Q: What is the target?

A: RusA, a crossover junction endodeoxyribonuclease from Piscirickettsiaceae. The binder is a nanobody.

Q: Here is the target sequence: MSREYRLTIGWPPTANTYYRRAGTVIYLSAKGRLFKKQVAQQLKALNLHGEGLKCRLSVTIGLYPPNRRAFDIDNRVKPVLDALQDGGLIVDDGQIDRLTVERFEKDPNKAGYCHVWLREAG

And the starting nanobody: QVQLVESGGGLVQAGGSLRLSCAASRRTYDIYGMAWFRQAPGKEREFVAKIEFIDGSTTYGDSVKGRFTISRDNAEYLVYLQMDSLKPEDTAVYYCAADNSVRTGTGEEYFAYWGQGTQVTVSS

A model of the two together, with the target as the first chain:
């Protein structure tokens, strides 16, 4: 049986708001640190922080936006994957063979959220 | 907290059809799919069908494959069970359940939220 994981995380920041730049140095913004911390706390609560999946993966990211305004679906992917890696669910995003990103309906609570579905490829 | 409401149960003659509906509140963000279970008098509750919301994939119990179809409304947590070619042994209380589990499965333990059930009676 291939392994499968489903989780719900908060509305991810864009790459532009996740990172900040000082000269040639790139580091996490305050928003980026908060998002990563929240994801790590969720993974720990689910007892997934030590999972360290090493297998090949198929990953689906479902984006439920806070409003109906247009947005780029691809620029929120890297913050999600970074947070899952640093939170201990996966070892390296290089293990992903298939990545699907999809826009879904607006969050009726206007906060936005994101579903992540990880499956062992194979 | 999620609340589930089933509807559409009733009496039908063998060979007939019936469509059940289940509505879930959208109070929690961690519902990944929905399922139907059933329980006939004197028997254990058994898995009937499940649908995954993110990719639409479906799973059926062996006794209903080819006769029952689970589907969902695209914009809502509203799920249907179309039951065709009904047999007297399909007579049961049918329960809707919501899948909130990190890992998927067909056992009752994968579902934290349950409806009150709706009676389906198939007469010979």
């Amino acid at each position: 049986m291939s392994r499968e994981y489903r989780l719900t995380i908060g509305w991810p920041p864009t790459a532009n708001t996740y990172y900040r730049r000082a000269g040639t140095v790139i580091y996490l913004s305050a928003k980026g640190r908060l998002f990563k911390k929240q994801v790590a706390q969720q993974l720990k609560a689910l007892n997934l922080h030590g999972e360290g999946l090493k297998c090949r993966l198929s990953v689906t990211i479902g984006l439920y936006p806070p409003n109906r305004r247009a947005f780029d679906i691809d620029n929120r992917v890297k913050p999600v994957l970074d947070a899952l890696q640093d939170g201990g669910l996966i070892v390296d995003d290089g293990q992903i063979d298939r990545l699907t990103v999809e826009r879904f309906e607006k969050d009726p609570n206007k906060a936005g959220y994101c579903h992540v579905w990880l499956r062992e490829a194979g | 907290q999620v609340q589930l409401v089933e509807s559409g149960g009733g009496l039908v003659q063998a060979g007939g059809s019936l469509r059940l509906s289940c509505a879930a509140s959208r109070r929690t963000y961690d519902i990944y799919g929905m399922a139907w279970f059933r329980q006939a008098p004197g028997k254990e509750r058994e898995f009937v069908a499940k649908i995954e919301f993110i990719d639409g994939s479906t799973t059926y119990g062996d006794s209903v494959k080819g006769r029952f179809t689970i589907s969902r409304d695209n914009a809502e947590y509203l799920v249907y069970l179309q039951m065709d070619s009904l047999k007297p042994e399909d007579t049961a209380v049918y329960y809707c359940a919501a899948d909130n589990s990190v890992r998927t499965g067909t056992g009752e333990e994968y579902f934290a939220y349950w409806g009150q059930g709706t009676q389906v009676t198939v007469s010979s």

Where does it sit?

A: On a sheet bearing the target's Glu4 to Thr8, Thr60, His115 and Trp117, and on neighbouring residues. Numbering is sequential along each chain, not an antibody scheme. All structures and binding outcomes here come from prediction, not measurement.

Q: How does a nanobody mutant with isoleucine 31 to tyrosine and arginine 103 to isoleucine compare with the start?

A: It is predicted to fall far short, with no reliable pose. In CDR1, Ile31 only grazes the target's His115. In CDR3, Arg103 lies against target Tyr5 and pairs with Glu51, which isoleucine cannot do. Either substitution could be responsible.

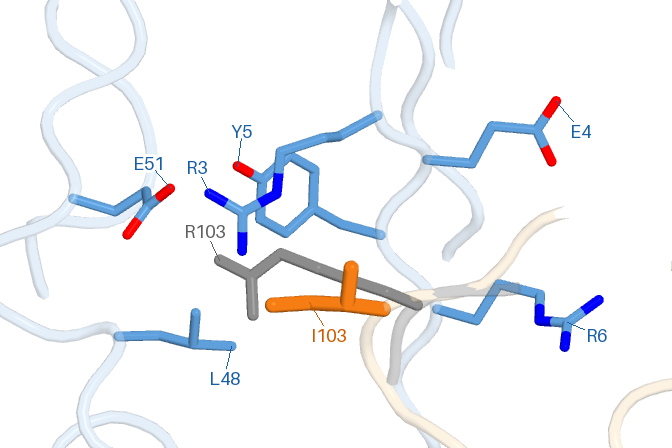
Arginine 103 to isoleucine near target Tyr5 and Glu51, with the old side chain gray, the new orange and the target blue. In every panel, a dashed line is a polar contact in that particular model; the text goes by what most predictions agree on, which may be fewer bonds.

Q: Does threonine 104 to proline outperform the start?

A: Yes, in the prediction. This CDR3 residue keeps its contact with target Glu4 and adds Arg6. Proline's ring may also steady the loop. This mutant becomes the running best.

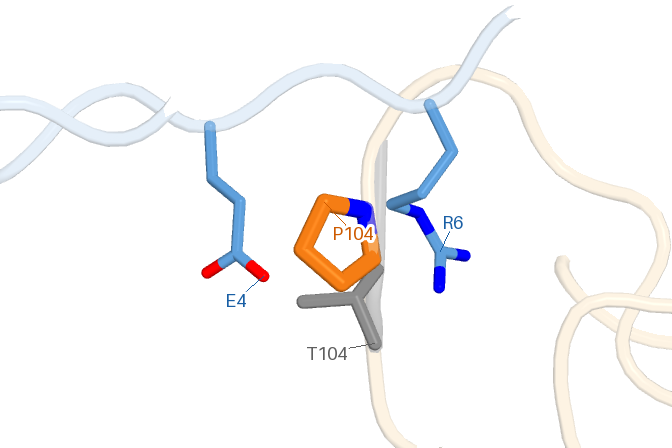
Threonine 104 to proline beside target Glu4 and Arg6.

Q: Say we introduce proline 104 to tryptophan. Gain, loss or no real change?

A: A predicted loss. Tryptophan still touches target Glu4 and Arg6, but the binder loses Val102's backbone hydrogen bond to the Arg6 side chain and Arg27's salt bridge to target Glu105. The loop may sit differently without proline.

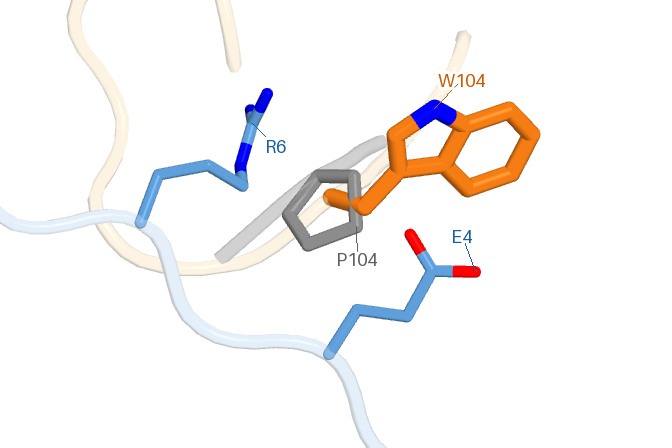
Proline 104 to tryptophan beside target Glu4 and Arg6.

Q: Is serine 101 to glutamate with proline 104 to tyrosine beneficial, detrimental or neutral?

A: Highly detrimental in the model, which finds no convincing pose. The binder's Ser101, in CDR3, bonds to target Arg6 through its backbone, so a new negative side chain need not help. This pair cannot separate the two effects.

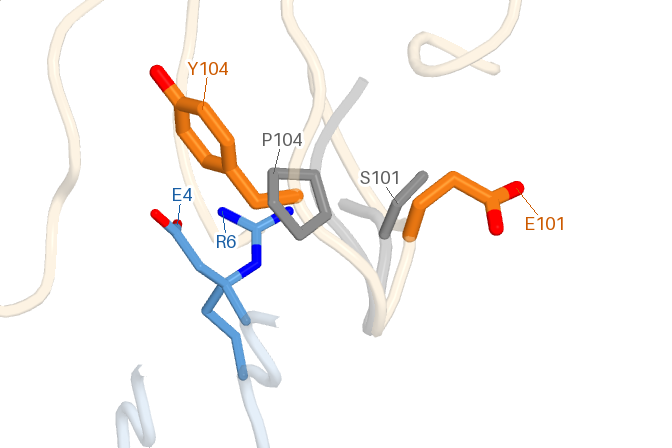
Serine 101 to glutamate and proline 104 to tyrosine, with target Glu4 and Arg6.

Q: How would proline 104 to tyrosine alone change the interaction?

A: It is expected to weaken it. Target Glu4 and Arg6 stay in contact, but binder Val102 again loses its bond to the Arg6 side chain, while gaining contact with target Leu48. The drop is smaller, suggesting that Glu101 adds harm in the pair.

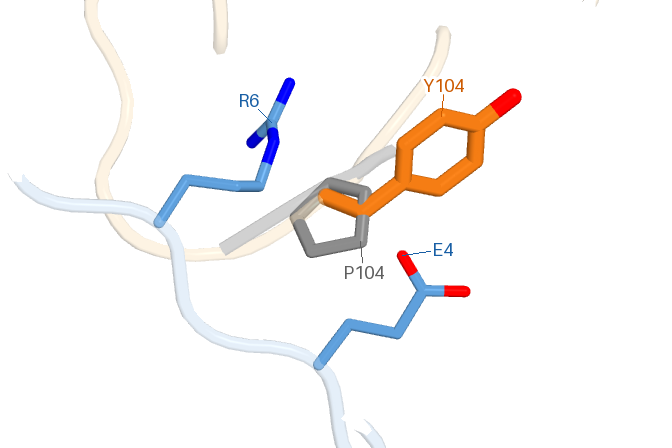
Proline 104 to tyrosine beside target Glu4 and Arg6.

Q: Hypothetically, would tyrosine 29 to glycine with serine 101 to asparagine loosen or tighten the nanobody's hold on the target?

A: Neither, as computed. In CDR1, glycine gives up the tyrosine's contacts with target Asp107, Asn109 and Tyr113 but retains backbone hydrogen bonds to Thr8 and His115. Binder Asn101 keeps the backbone bond to Arg6. Both positions seem to work mainly through their backbones.

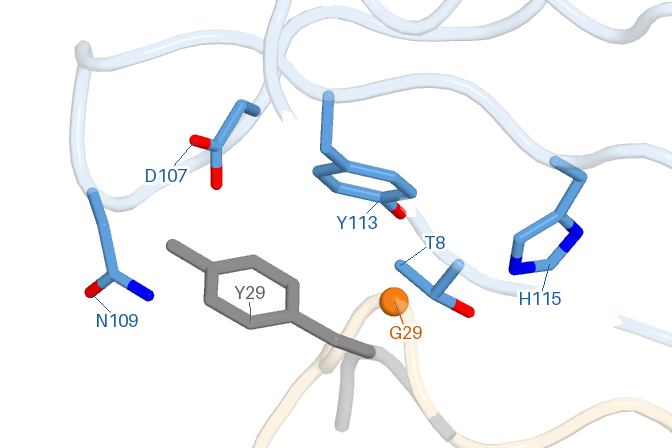
Tyrosine 29 to glycine near target Thr8, Tyr113 and His115.

Q: How does aspartate 30 to asparagine with tyrosine 32 to glycine compare with the running best?

A: Predicted binding is far poorer, and no dependable pose emerges. In CDR1, Asp30 merely brushes target Thr8, whereas Tyr32 rests on Arg6, Leu7 and His115 and hydrogen-bonds to Thr8. Losing that ring is the likelier cause, though it is not isolated.

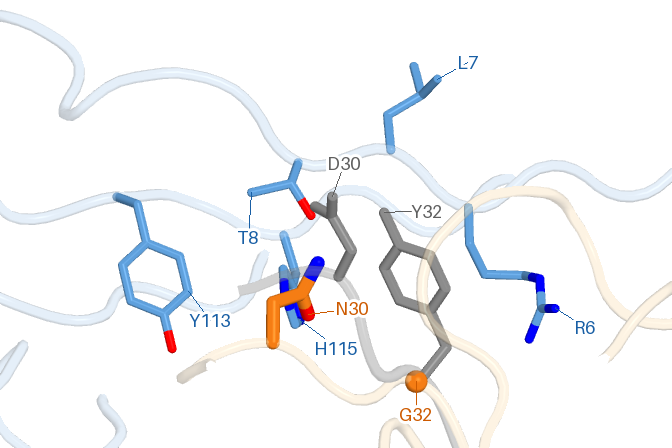
Aspartate 30 to asparagine and tyrosine 32 to glycine, overlaid on the earlier pose near target Arg6, Thr8 and His115.

Q: Does aspartate 55 to phenylalanine outperform the running best?

A: No, the predictions are on par. This CDR2 residue keeps contact with target Trp117 and adds Arg119, and binder Tyr32 reaches Trp117. However, binder Val102 loses its Tyr5 contact and its bond to the Arg6 side chain, perhaps cancelling the gains.

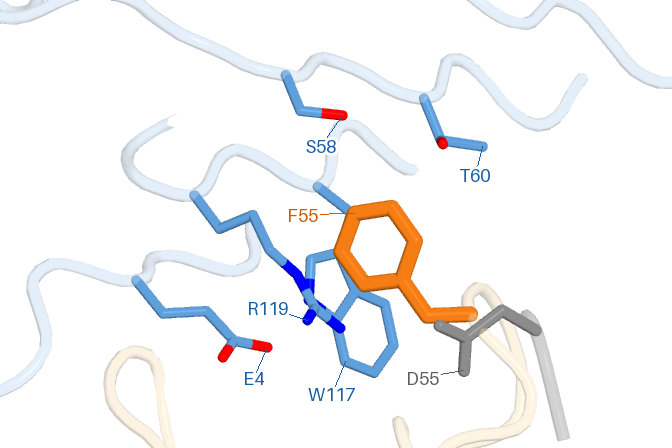
Aspartate 55 to phenylalanine near target Trp117 and Arg119.

Q: Say we introduce valine 102 to leucine. Gain or loss?

A: No real change is predicted. Leucine trades target Leu46 for Leu48 and keeps Tyr5 and the backbone pairing with Arg6, though not the bond to its side chain. Either aliphatic residue appears to suit this hydrophobic patch.

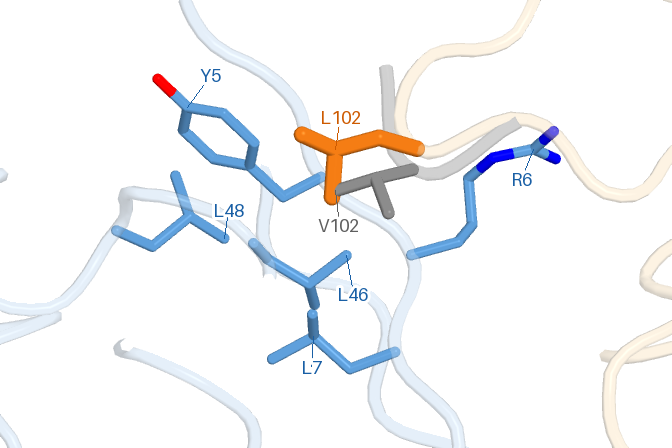
Valine 102 to leucine near target Tyr5, Leu46 and Leu48.

Q: Choose a label for tyrosine 29 to proline with aspartate 30 to asparagine.

A: Beneficial, by prediction. Pro29 drops target Asp107 and Asn109 but keeps Tyr113 and the backbone bonds to Thr8 and His115, while Asn30 still only brushes Thr8. The contacts don't explain the gain; a stiffer CDR1 or the removed charge might. Both substitutions join Pro104 in the running best.

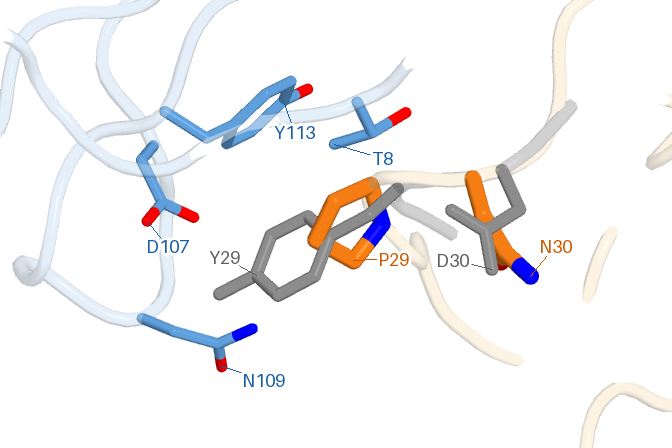
Tyrosine 29 to proline and aspartate 30 to asparagine near target Thr8 and Tyr113.

Q: How would proline 104 to leucine change the interaction?

A: The model says it would weaken it. Leucine still meets target Glu4 and Arg6, but binder Ile54 loses target Phe104, and binder Lys50 comes near the like-charged Arg6. Hydrophobicity apparently cannot replace proline's shape.

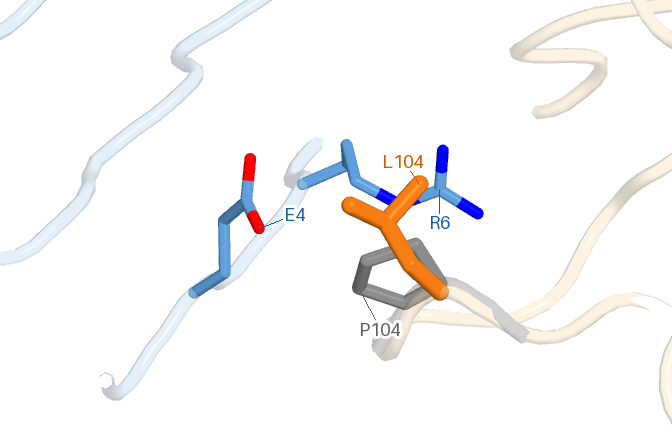
Proline 104 to leucine beside target Glu4 and Arg6.

Q: Would isoleucine 31 to leucine with proline 104 to threonine be better or worse?

A: Worse, as modelled. Leu31 remains marginal at target His115. Thr104 loses target Arg6, and binder Glu52 approaches the like-charged Glu4. Undoing the earlier proline gain probably accounts for it.

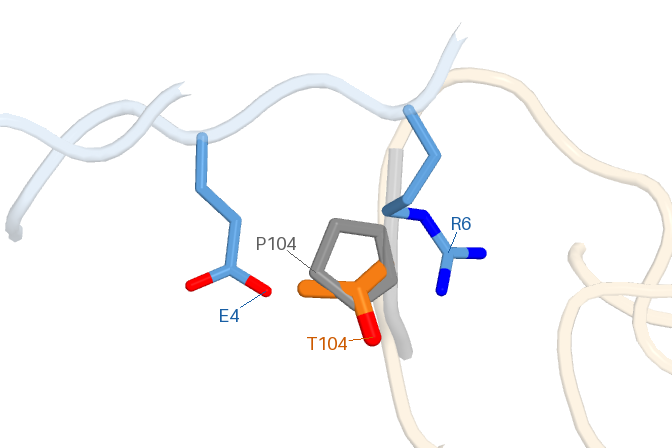
Proline 104 to threonine beside target Glu4 and Arg6.

Q: How does aspartate 99 to leucine compare with the running best?

A: It falls far short in the prediction, without a trustworthy pose. Asp99 in CDR3 forms a salt bridge with target Arg6, and leucine offers that positive charge no partner.

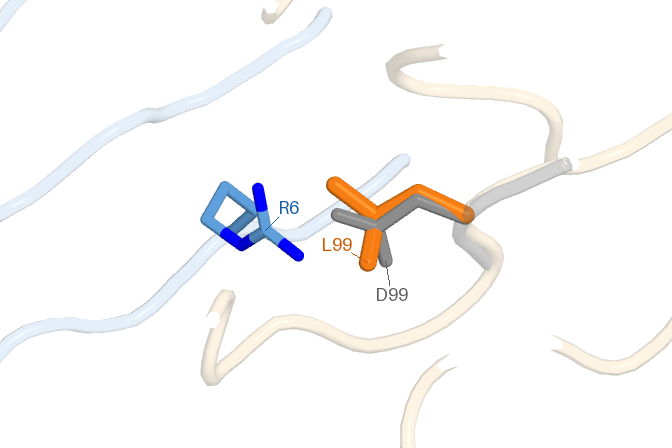
Aspartate 99 to leucine, overlaid on the earlier pose beside target Arg6.

Q: Does arginine 27 to glycine with proline 104 to lysine outperform the running best?

A: No, it is predicted to underperform. Lys104 gains a salt bridge to target Glu4, but CDR1 loses Arg27's bridge to Glu105 and its contact with Pro108. Binder Lys50 also nears Arg6. The new ion pair seems not to cover the combined costs.

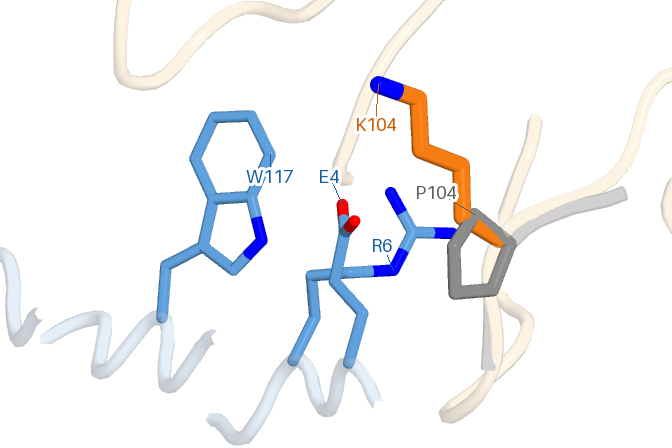
Proline 104 to lysine near target Glu4 and Arg6.

Q: Say we introduce proline 29 to methionine and aspartate 99 to asparagine. Gain or loss?

A: A large predicted loss. Met29 preserves proline's contacts and adds packing on target Thr8. Asn99 reduces the Arg6 salt bridge to a hydrogen bond, and binder Ile54 loses target Phe104. Given the Leu99 result, the missing charge is the main suspect.

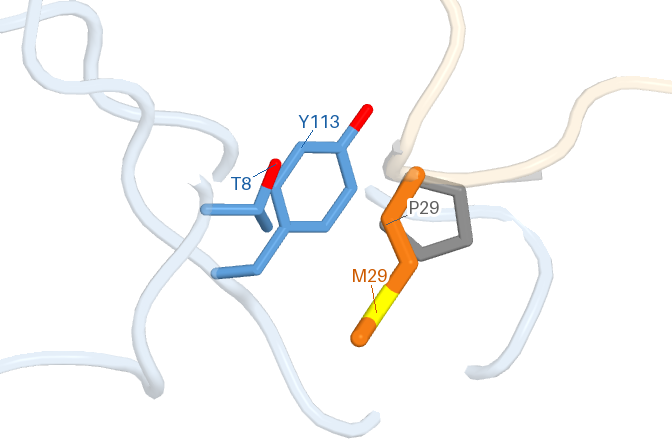
Proline 29 to methionine near target Thr8 and Tyr113.

Q: Which label fits phenylalanine 53 to aspartate with arginine 103 to histidine?

A: Beneficial, as computed. His103 stays against target Tyr5 and adds a hydrogen bond to Glu4's backbone. In CDR2, Phe53 has no stable contact, and Asp53 only skims target Phe104 and Trp117. The new bond may help, but neither substitution is isolated. Both enter the running best.

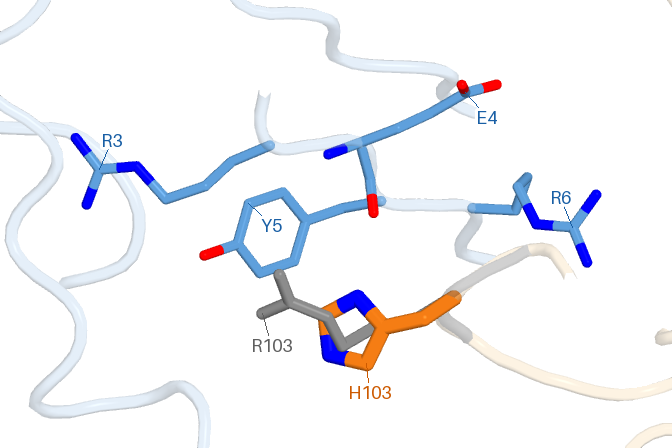
Arginine 103 to histidine near target Glu4 and Tyr5.

Q: How would aspartate 99 to glutamate change the interaction?

A: It is expected to weaken it greatly, although the salt bridge to target Arg6 survives. The contacts leave this unexplained; the extra methylene may disturb a closely fitted arrangement.

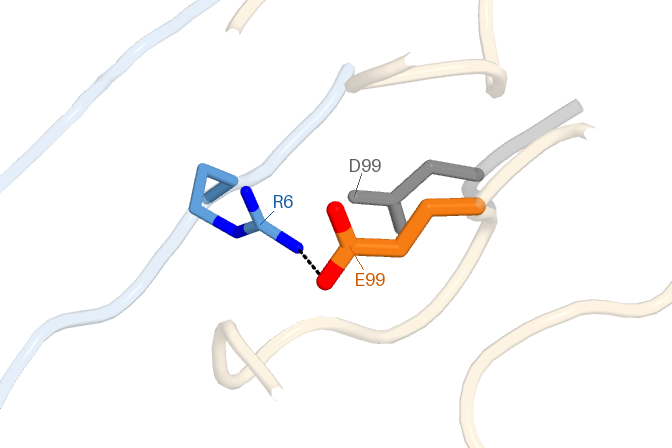
Aspartate 99 to glutamate beside target Arg6.

Q: Which design is best overall?

A: The one carrying Pro29, Asn30, Asp53, His103 and Pro104. It is predicted to bind far better than the start, with moderate confidence in its interface.

Its sequence is: QVQLVESGGGLVQAGGSLRLSCAASRRTPNIYGMAWFRQAPGKEREFVAKIEDIDGSTTYGDSVKGRFTISRDNAEYLVYLQMDSLKPEDTAVYYCAADNSVHPGTGEEYFAYWGQGTQVTVSS

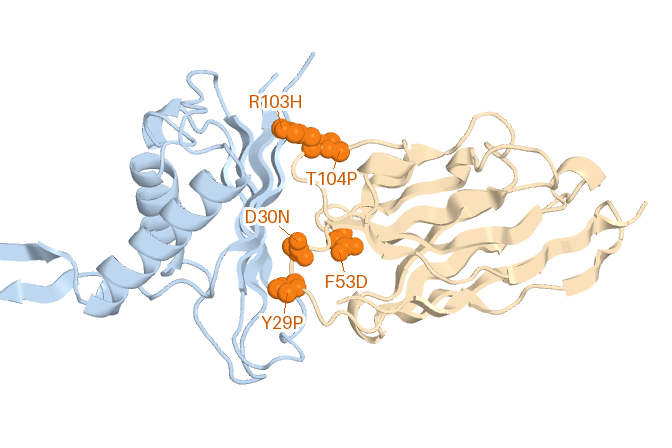
The final complex, target pale blue and binder pale orange, with substituted side chains as orange spheres.

Q: What does this target want from a binder?

A: The predictions favor a binder built around target Arg6, with salt bridges from Asp99 and Glu52 and backbone bonds from residues 101 and 102. Position 99 appears to need both aspartate's charge and its short reach. They also favor proline at 104, valine or leucine at 102 against the target's hydrophobic patch, and retaining Tyr32 across the sheet. Binder Ile54 covers target Thr60, Phe104 and Trp117, though it is never varied. Pro29 with Asn30, and Asp53 with His103, are supported as pairs, while position 55 tolerates an aromatic ring.

The modelled results argue against replacing Asp99, swapping Pro104 for bulkier residues, stripping Tyr32's ring or, probably, putting glutamate at 101. An added contact alone is no assurance of better predicted binding.